Engineer: The target is a bacterial EndoU nuclease domain-containing protein from Bacillota: MLKILRIALKHILEGEINKRGKAVGFHYEGFPTTKGSVIEGTKSIPDDLGVYTGKVEVSGIPKISNGGQSTFFPGNWTSQDVVDAINEAYVNKTFVRGNTYIGTLSTGMKIEMFIDQCGNIISAYPKF

The starting binder is a nanobody, numbered sequentially along its chain: EVQLVESGGGLVQAGGSLRLSCVASGITISKRWMAWYRQPPGNERDWVATIKDDLTLYADSVKGRFTVSRDNAKNTLYLQMNSLEPEDTATYYCWDDDTKIWGQGTLVTVSS

Backbone model:
């Protein structure tokens, strides 16, 4: 299961600049990075499951998609908690459209995933 | 009490090699998410390498030159640094994801 997430790990933990020069990803703040950051003052109040949003920069480039926002896994989780949550969602996933799948954890948290044709997770993040 | 203690830093010529050690106490390092970071003089602490089970990840600037590994019997995380460059000069820290604890660091100085 960790191998399926290998492509997505840097995307989730740090964010990336894609081939078009756009900032993408960054969905967990608990693993220190200088690439992804949340713009000060833009964090929402976490919901009952600890999920929150914030406007994101990656390597100093503001995210444009999704109104500039990312949705974040709870800040008090370990990186292993993030991986375990994504694995649970992957096991319980249902097709949405295109390459998009959603899984619901036993806690009620929803995780949206982009999965390529080889079965690799390329992105995952909490969904309200 | 959890402690991470780095050692093995020092002065080395460009092109040289060093192996850094991070000895853990109060935790068992096997199966954990652990990482090496470095802080060049006057700069922010940058990610270098991550290890979890068989997964290793590296910053682009060190890929192919540095290798992260661990010895579970010695409860020690390693960073093998080869082909060192002056730009690798920094204080190197190990970090544990579960506890969010840093070591105190070990200074590496690479002379030209």
């Amino acid at each position: 299961m960790l191998k399926i997430l290998r492509i997505a790990l840097k995307h989730i933990l740090e964010g990336e600049i894609n081939k078009r020069g756009k900032a993408v990803g960054f969905h967990y703040e608990g693993f220190p990075t200088t690439k992804g950051s949340v713009i000060e003052g833009t964090k929402s109040i976490p919901d009952d499951l600890g999920v929150y949003t914030g406007k994101v920069e990656v390597s100093g480039i503001p995210k444009i998609s999704n109104g500039g926002q990312s949705t974040f896994f709870p800040g008090n989780w370990t990186s292993q908690d993030v991986v375990d949550a994504i694995n649970e969602a992957y096991v319980n996933k249902t097709f949405v459209r295109g390459n998009t799948y959603i899984g619901t954890l036993s806690t009620g948290m929803k995780i949206e995933m982009f999965i390529d044709q080889c079965g690799n997770i390329i992105s995952a993040y909490p969904k309200f | 009490e959890v402690q991470l203690v780095e050692s093995g830093g020092g002065l080395v010529q460009a092109g040289g090699s060093l192996r850094l050690s991070c000895v853990a106490s109060g935790i068992t390092i096997s199966k954990r998410w652990m990482a090496w970071y470095r802080q060049p003089p006057g700069n922010e602490r940058d990610w270098v390498a991550t290890i979890k089970d068989d997964l290793t990840l590296y910053a682009d600037s060190v890929k192919g030159r540095f290798t992260v590994s661990r010895d579970n019997a010695k409860n020690t995380l390693y960073l093998q640094m080869n082909s060192l460059e002056p730009e690798d000069t920094a204080t190197y820290y190990c970090w544990d994801d579960d506890t969010k604890i840093w070591g105190q660091g070990t200074l590496v100085t690479v002379s030209s």

Where does it sit?

Analyst: On the target's helical residues around Leu9 and Ser79, and its loop around Phe31. Every structure and change in binding here is computed, not measured.

Engineer: Assume Trp95Ile and Asp97Leu are introduced in CDR3. Is binding predicted to drop?

Analyst: Yes, sharply, leaving no reliable pose. Trp95 rests on target Phe31 and Pro32, while Asp97 hydrogen-bonds to target Ser79. Isoleucine offers less surface, and leucine's side chain cannot hydrogen-bond, so either could be responsible.

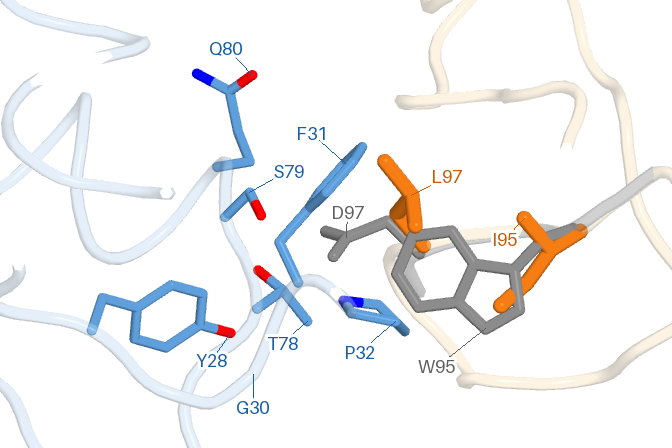
Asp97Leu and Trp95Ile on the earlier pose near target Phe31 and Ser79, with old side chains gray, new ones orange and target residues blue. These views use one predicted model apiece and draw its polar contacts as dashes; the discussion ignores those that don't recur across predictions.

Engineer: Do Tyr58Gly in CDR2 and Asp97Asn reduce affinity?

Analyst: Yes, greatly, by prediction, and the placement becomes uncertain. Tyr58 bonds to target Lys10 through its backbone, which glycine may loosen. Asparagine lacks the charge Asp97 brings to target Ser79.

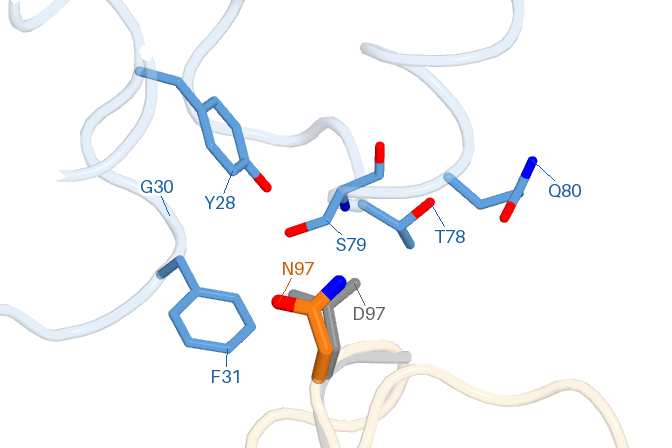
Asp97Asn on the earlier pose, near target Thr78 and Ser79.

Engineer: Is Trp33Phe in CDR1, with Lys52Phe in CDR2 and Asp97Glu, deleterious?

Analyst: Yes, severely in the model, with no dependable pose. Trp33 and Lys52 both hydrogen-bond to target Gln80, which phenylalanine rings cannot do. Glutamate keeps the acid, but its own effect is hidden.

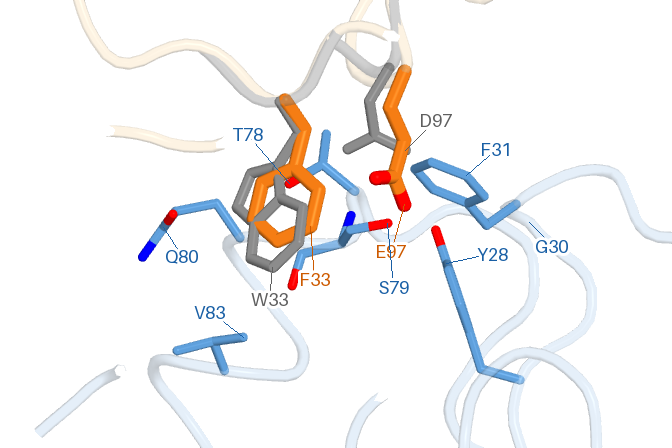
Trp33Phe and Asp97Glu on the earlier pose, near target Ser79 and Gln80.

Engineer: Label Thr50Glu with Leu55Tyr, both in CDR2, as gain, loss or neutral.

Analyst: A large predicted loss. The binder docks differently: position 55 leaves target Leu2 and Arg6 for Phe31 and Pro32, and Glu50 only grazes target Leu9. Thr50 lies against target Phe31, where a charge is probably unwelcome.

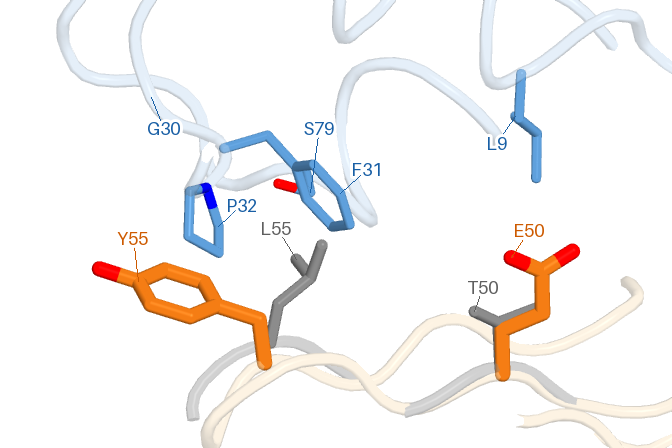
Leu55Tyr and Thr50Glu near target Leu9, Phe31 and Pro32, with the old binder laid onto the new pose.

Engineer: Suppose CDR3 takes Asp98Lys and Lys100Ser. Does predicted binding fall?

Analyst: Yes, steeply, and no clear pose emerges. Lys100 hydrogen-bonds to target Tyr28 and the Gly30 backbone, probably beyond serine's reach. Asp98 just brushes target Thr78, though reversing its charge could also matter.

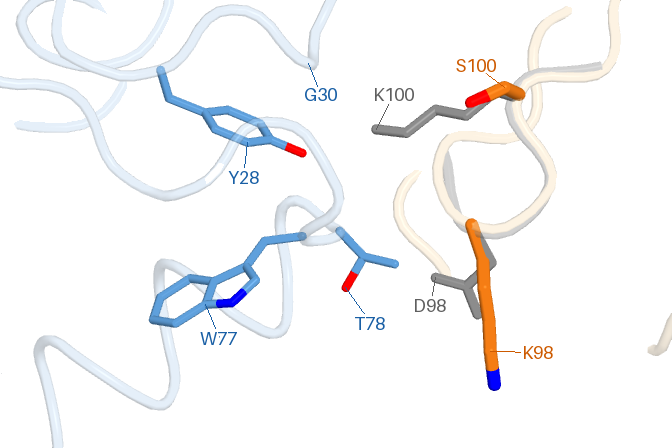
Lys100Ser and Asp98Lys on the earlier pose, near target Tyr28, Gly30 and Thr78.

Engineer: Do Lys52Met and Thr56Glu in CDR2 lower affinity?

Analyst: No, they raise predicted affinity, and this becomes the current lead. Met52 gives up the bond to target Gln80 but touches Leu9 as well as Leu2. Glu56 makes no lasting contact, and binder Trp33 and Ala35 lose some packing. A nonpolar chain plausibly suits those leucines, though neither mutation is isolated.

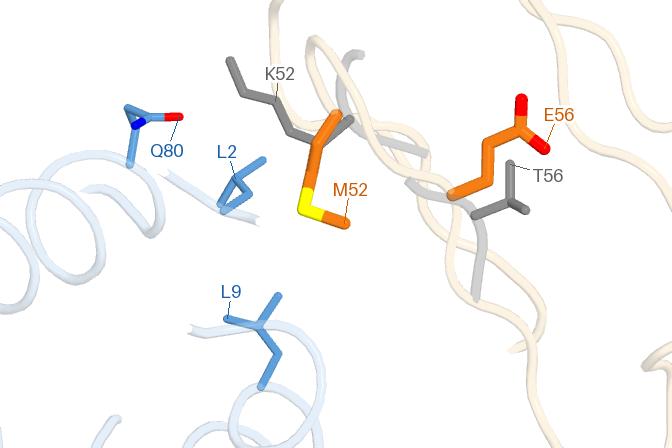
Lys52Met and Thr56Glu, with target Leu2, Leu9 and Gln80.

Engineer: Are Trp33Arg, Thr50Leu and CDR2's Leu57Glu harmful?

Analyst: Yes, predicted to be very harmful, with no trustworthy pose. Trp33 covers target Leu9, Phe31 and Val83, and Leu57 also meets Leu9. Charges probably suit that greasy surface poorly, and Leu50 may crowd target Phe31.

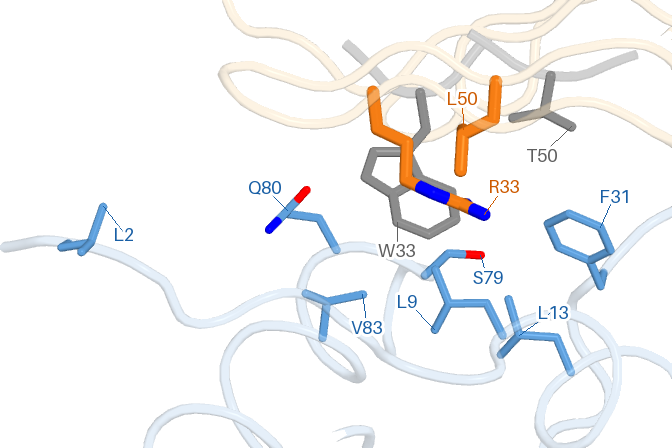
Trp33Arg and Thr50Leu, near target Leu9, Phe31 and Val83.

Engineer: How would you label Thr50Tyr, Met52Trp and Leu55Ile?

Analyst: A heavy computed loss. Tyr50 still meets target Phe31, but Trp52 retains only Leu9 and Ile55 only Arg6. Both let go of target Leu2, perhaps because the new shapes fit badly.

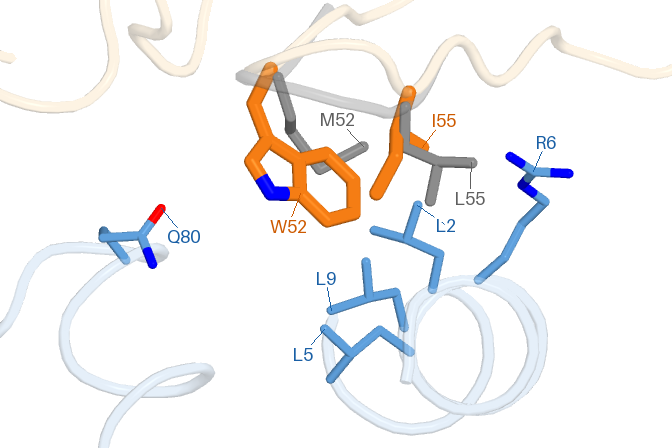
Met52Trp and Leu55Ile, near target Leu2, Arg6 and Leu9.

Engineer: Assume Trp33Met, with Asp54Trp and Leu55Asp in CDR2. Is binding expected to drop?

Analyst: Yes, a long way. Trp54 reaches target Leu2 and Val83, and Asp55 forms a salt bridge with target Arg6. But Met33 keeps only target Ser79, and binder Thr50 and Met52 lose packing too. The additions apparently cannot repay those losses.

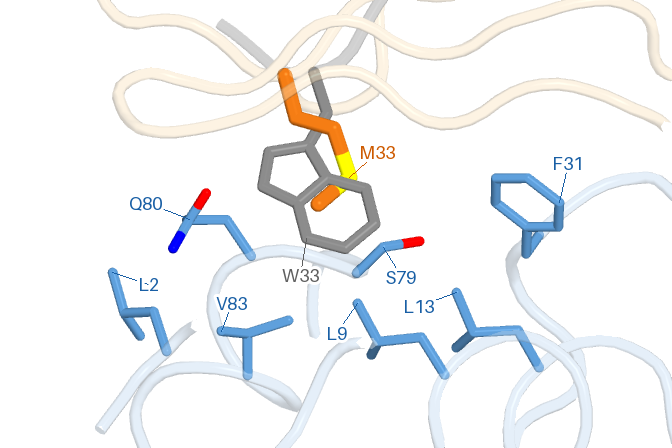
Trp33Met, near target Phe31, Ser79 and Gln80.

Engineer: Do Asp54Leu, Leu55Phe and Tyr58Ser weaken binding?

Analyst: No, predicted binding is about level, so the current lead stays. Phe55 keeps target Leu2, which Met52 loses, and binder Leu57 picks up target Arg6. Leu54 and Ser58 have no stable contacts, suggesting that Tyr58's backbone bond to target Lys10 is dispensable here.

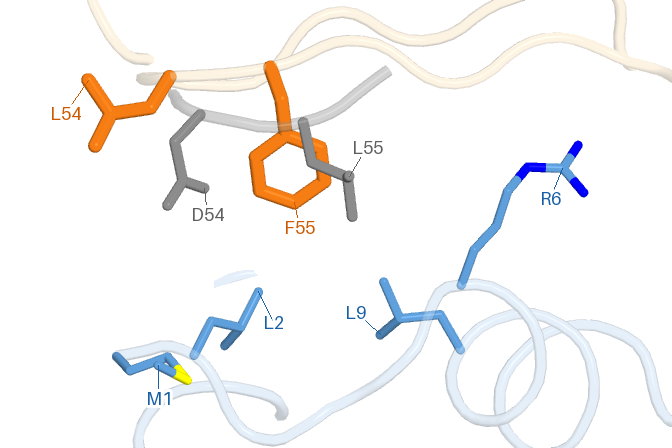
Leu55Phe and Asp54Leu, near target Leu2 and Arg6.

Engineer: Is Leu57Ser with Asp97Thr deleterious?

Analyst: Yes, strongly in the prediction, and the pose is unresolved. Serine offers little to target Leu9, and threonine, short and uncharged, may not reproduce Asp97's bonds to target Ser79.

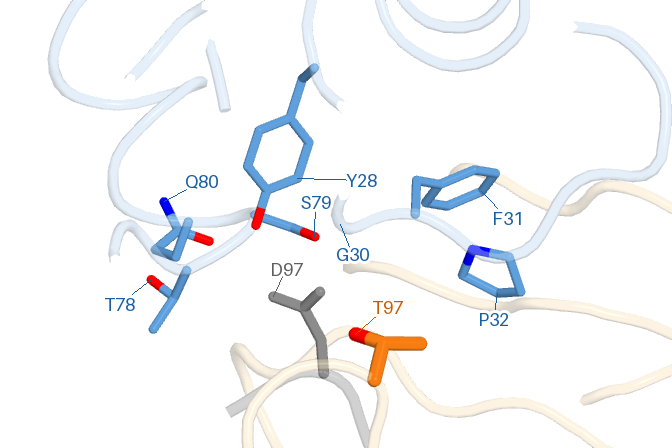
Asp97Thr, near target Thr78, Ser79 and Gln80.

Engineer: Gain, loss or neutral for Trp33Ser, Asp54Ile and Trp95Tyr?

Analyst: A major predicted loss, without a credible pose. Asp54 hardly touches the target, so shrinking the two tryptophans beside target Phe31 is the likelier cause.

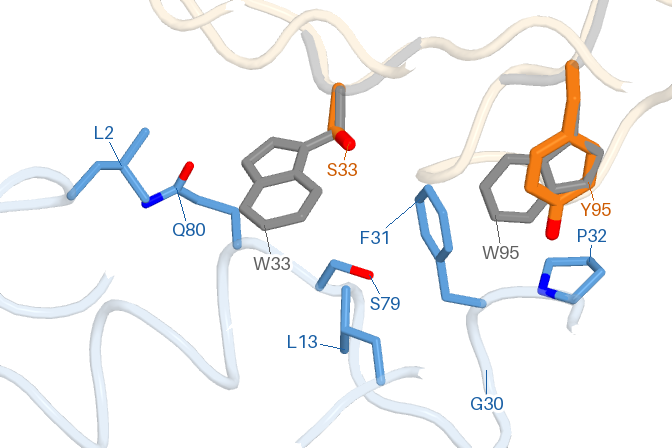
Trp33Ser and Trp95Tyr on the earlier pose, near target Phe31, Pro32 and Gln80.

Engineer: Say we introduce Trp33Leu, Thr50Arg and Asp97His. Is binding predicted to decline?

Analyst: Yes, drastically, with no settled placement. Leucine cannot make Trp33's bond to target Gln80, arginine brings charge toward target Phe31, and histidine removes the acid at target Ser79. Any could contribute.

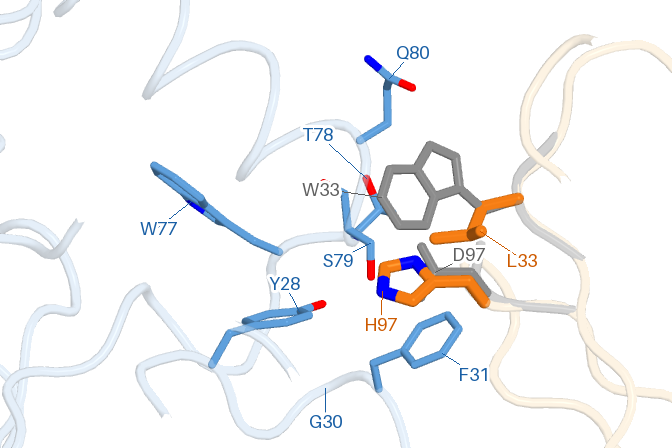
Asp97His and Trp33Leu on the earlier pose, near target Phe31, Ser79 and Gln80.

Engineer: Do Met52Tyr, Leu57Phe and Asp97Glu reduce affinity?

Analyst: No, predicted affinity rises, making this the current lead. The pose shifts. Tyr52 keeps target Leu9 and trades Leu2 for Met1. Phe57 leaves Leu9 to spread across target Lys10, Leu13, Glu14 and Phe31. Glu97 keeps the bonds to target Ser79 and adds one to the Gln80 backbone, plausibly through its longer reach.

Elsewhere, binder Asp54 pairs with target Arg6 and Trp47 meets target Pro32 and Thr33, while binder Tyr37 loses Pro32 and Trp33 loses target Val83. The credit belongs to the combination, since Asp97Glu also appears in the third round's large predicted loss.

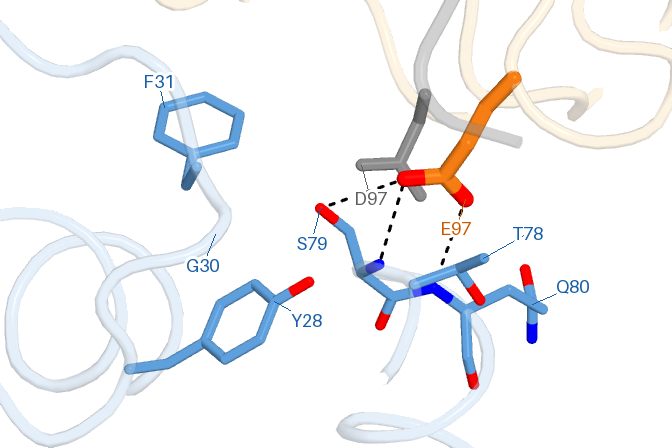
Asp97Glu, near target Thr78, Ser79 and Gln80.

Engineer: Are Tyr52Lys and Phe57Tyr detrimental?

Analyst: Yes, markedly in the model, which finds no convincing pose. Lysine returns a charge beside target Met1 and Leu9, and tyrosine adds a hydroxyl that may be hard to accommodate near target Leu13 and Phe31.

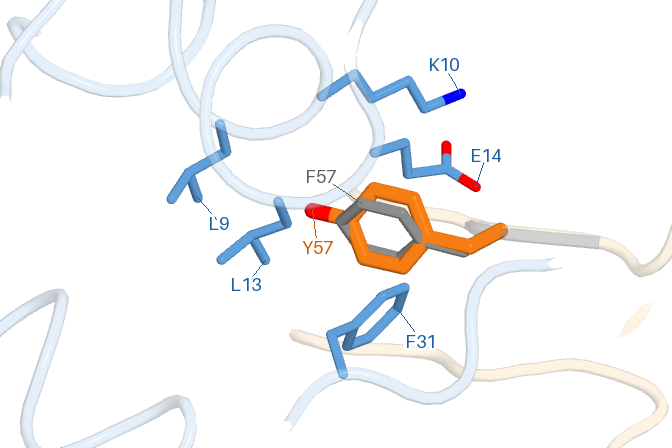
Phe57Tyr on the earlier pose, near target Leu13, Glu14 and Phe31.

Engineer: Classify Tyr52Gln, Leu55Lys and Glu97Ala.

Analyst: A large computed loss, with the docking uncertain. Tyr52 and Leu55 both cover target Met1 and Leu9, which probably disfavor polar replacements. Alanine also removes the acid facing target Ser79.

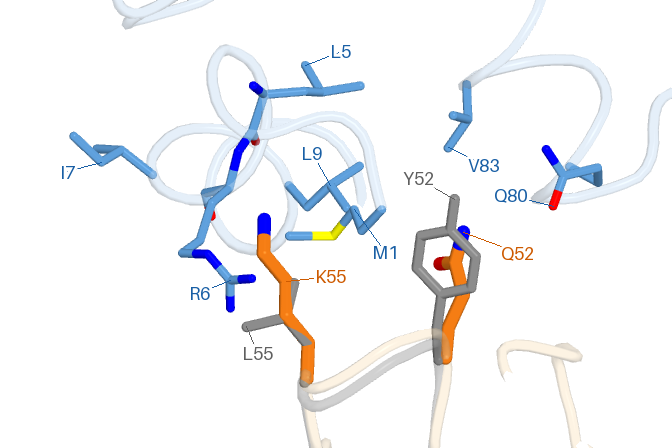
Tyr52Gln and Leu55Lys on the earlier pose, near target Met1 and Leu9.

Engineer: Assume Arg32Tyr and Met34Ile in CDR1, plus Phe57Leu. Does predicted binding drop?

Analyst: Yes, substantially. The binder adopts another pose, with Leu57 against target Ser79, Gln80 and Val83. Positions 32 and 34 make no persistent contact before or after, so contacts cannot explain their part. Losing Phe57's broad packing may matter, although earlier leads tolerate leucine there.

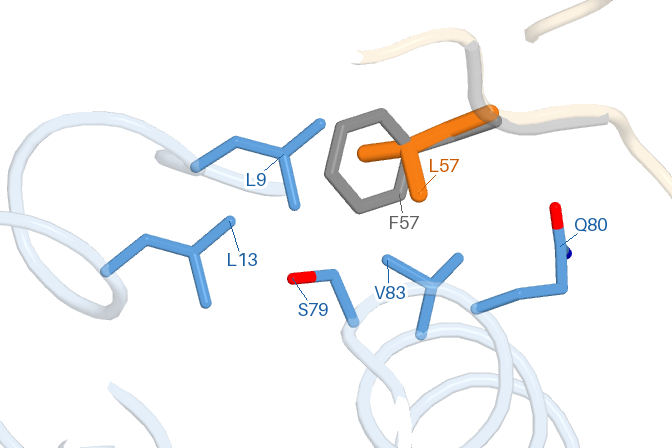
Phe57Leu near target Ser79, Gln80 and Val83, with the old binder laid onto the new pose.

Engineer: Which design is best overall?

Analyst: The one from round fourteen, carrying Lys52Tyr, Thr56Glu, Leu57Phe and Asp97Glu relative to the start. It is predicted to bind far better than the start, with a confidently modelled interface: EVQLVESGGGLVQAGGSLRLSCVASGITISKRWMAWYRQPPGNERDWVATIYDDLEFYADSVKGRFTVSRDNAKNTLYLQMNSLEPEDTATYYCWDEDTKIWGQGTLVTVSS

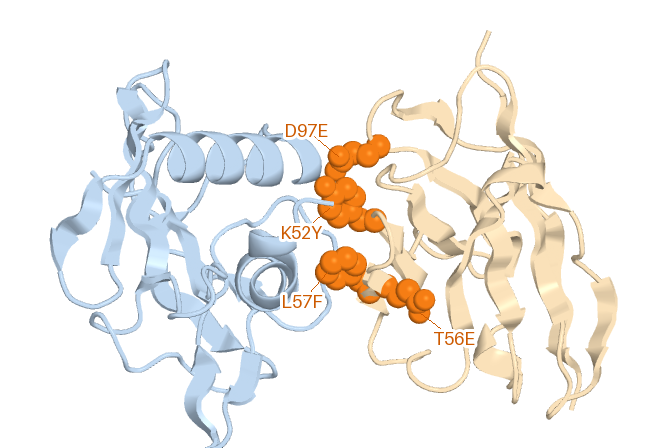
The final complex, with the target pale blue, the binder pale orange and side chains that differ from the start as orange spheres.

Engineer: So what does this target want?

Analyst: The predictions favor tryptophan at binder position 33, packing against target Leu13 and Phe31 and bonding to Gln80. They favor tyrosine at 52 and leucine at 55 over target Met1 and Leu9, phenylalanine at 57 against Leu13 and Phe31, and a small threonine at 50 beside framework Trp47. An acid at 97, glutamate in the best design, serves target Ser79 and Gln80. Binder Asp54 and Asp60 complement target Arg6 and Lys35, although binder Lys63 leaves a like charge near Lys35.

They disfavor replacing Trp33, removing the acid at 97, adding bulk or charge at 50, and putting polar side chains on the hydrophobic patch. Variants altering Trp95 or Lys100 also fare badly. Because every round combines mutations, each single-position preference remains an inference.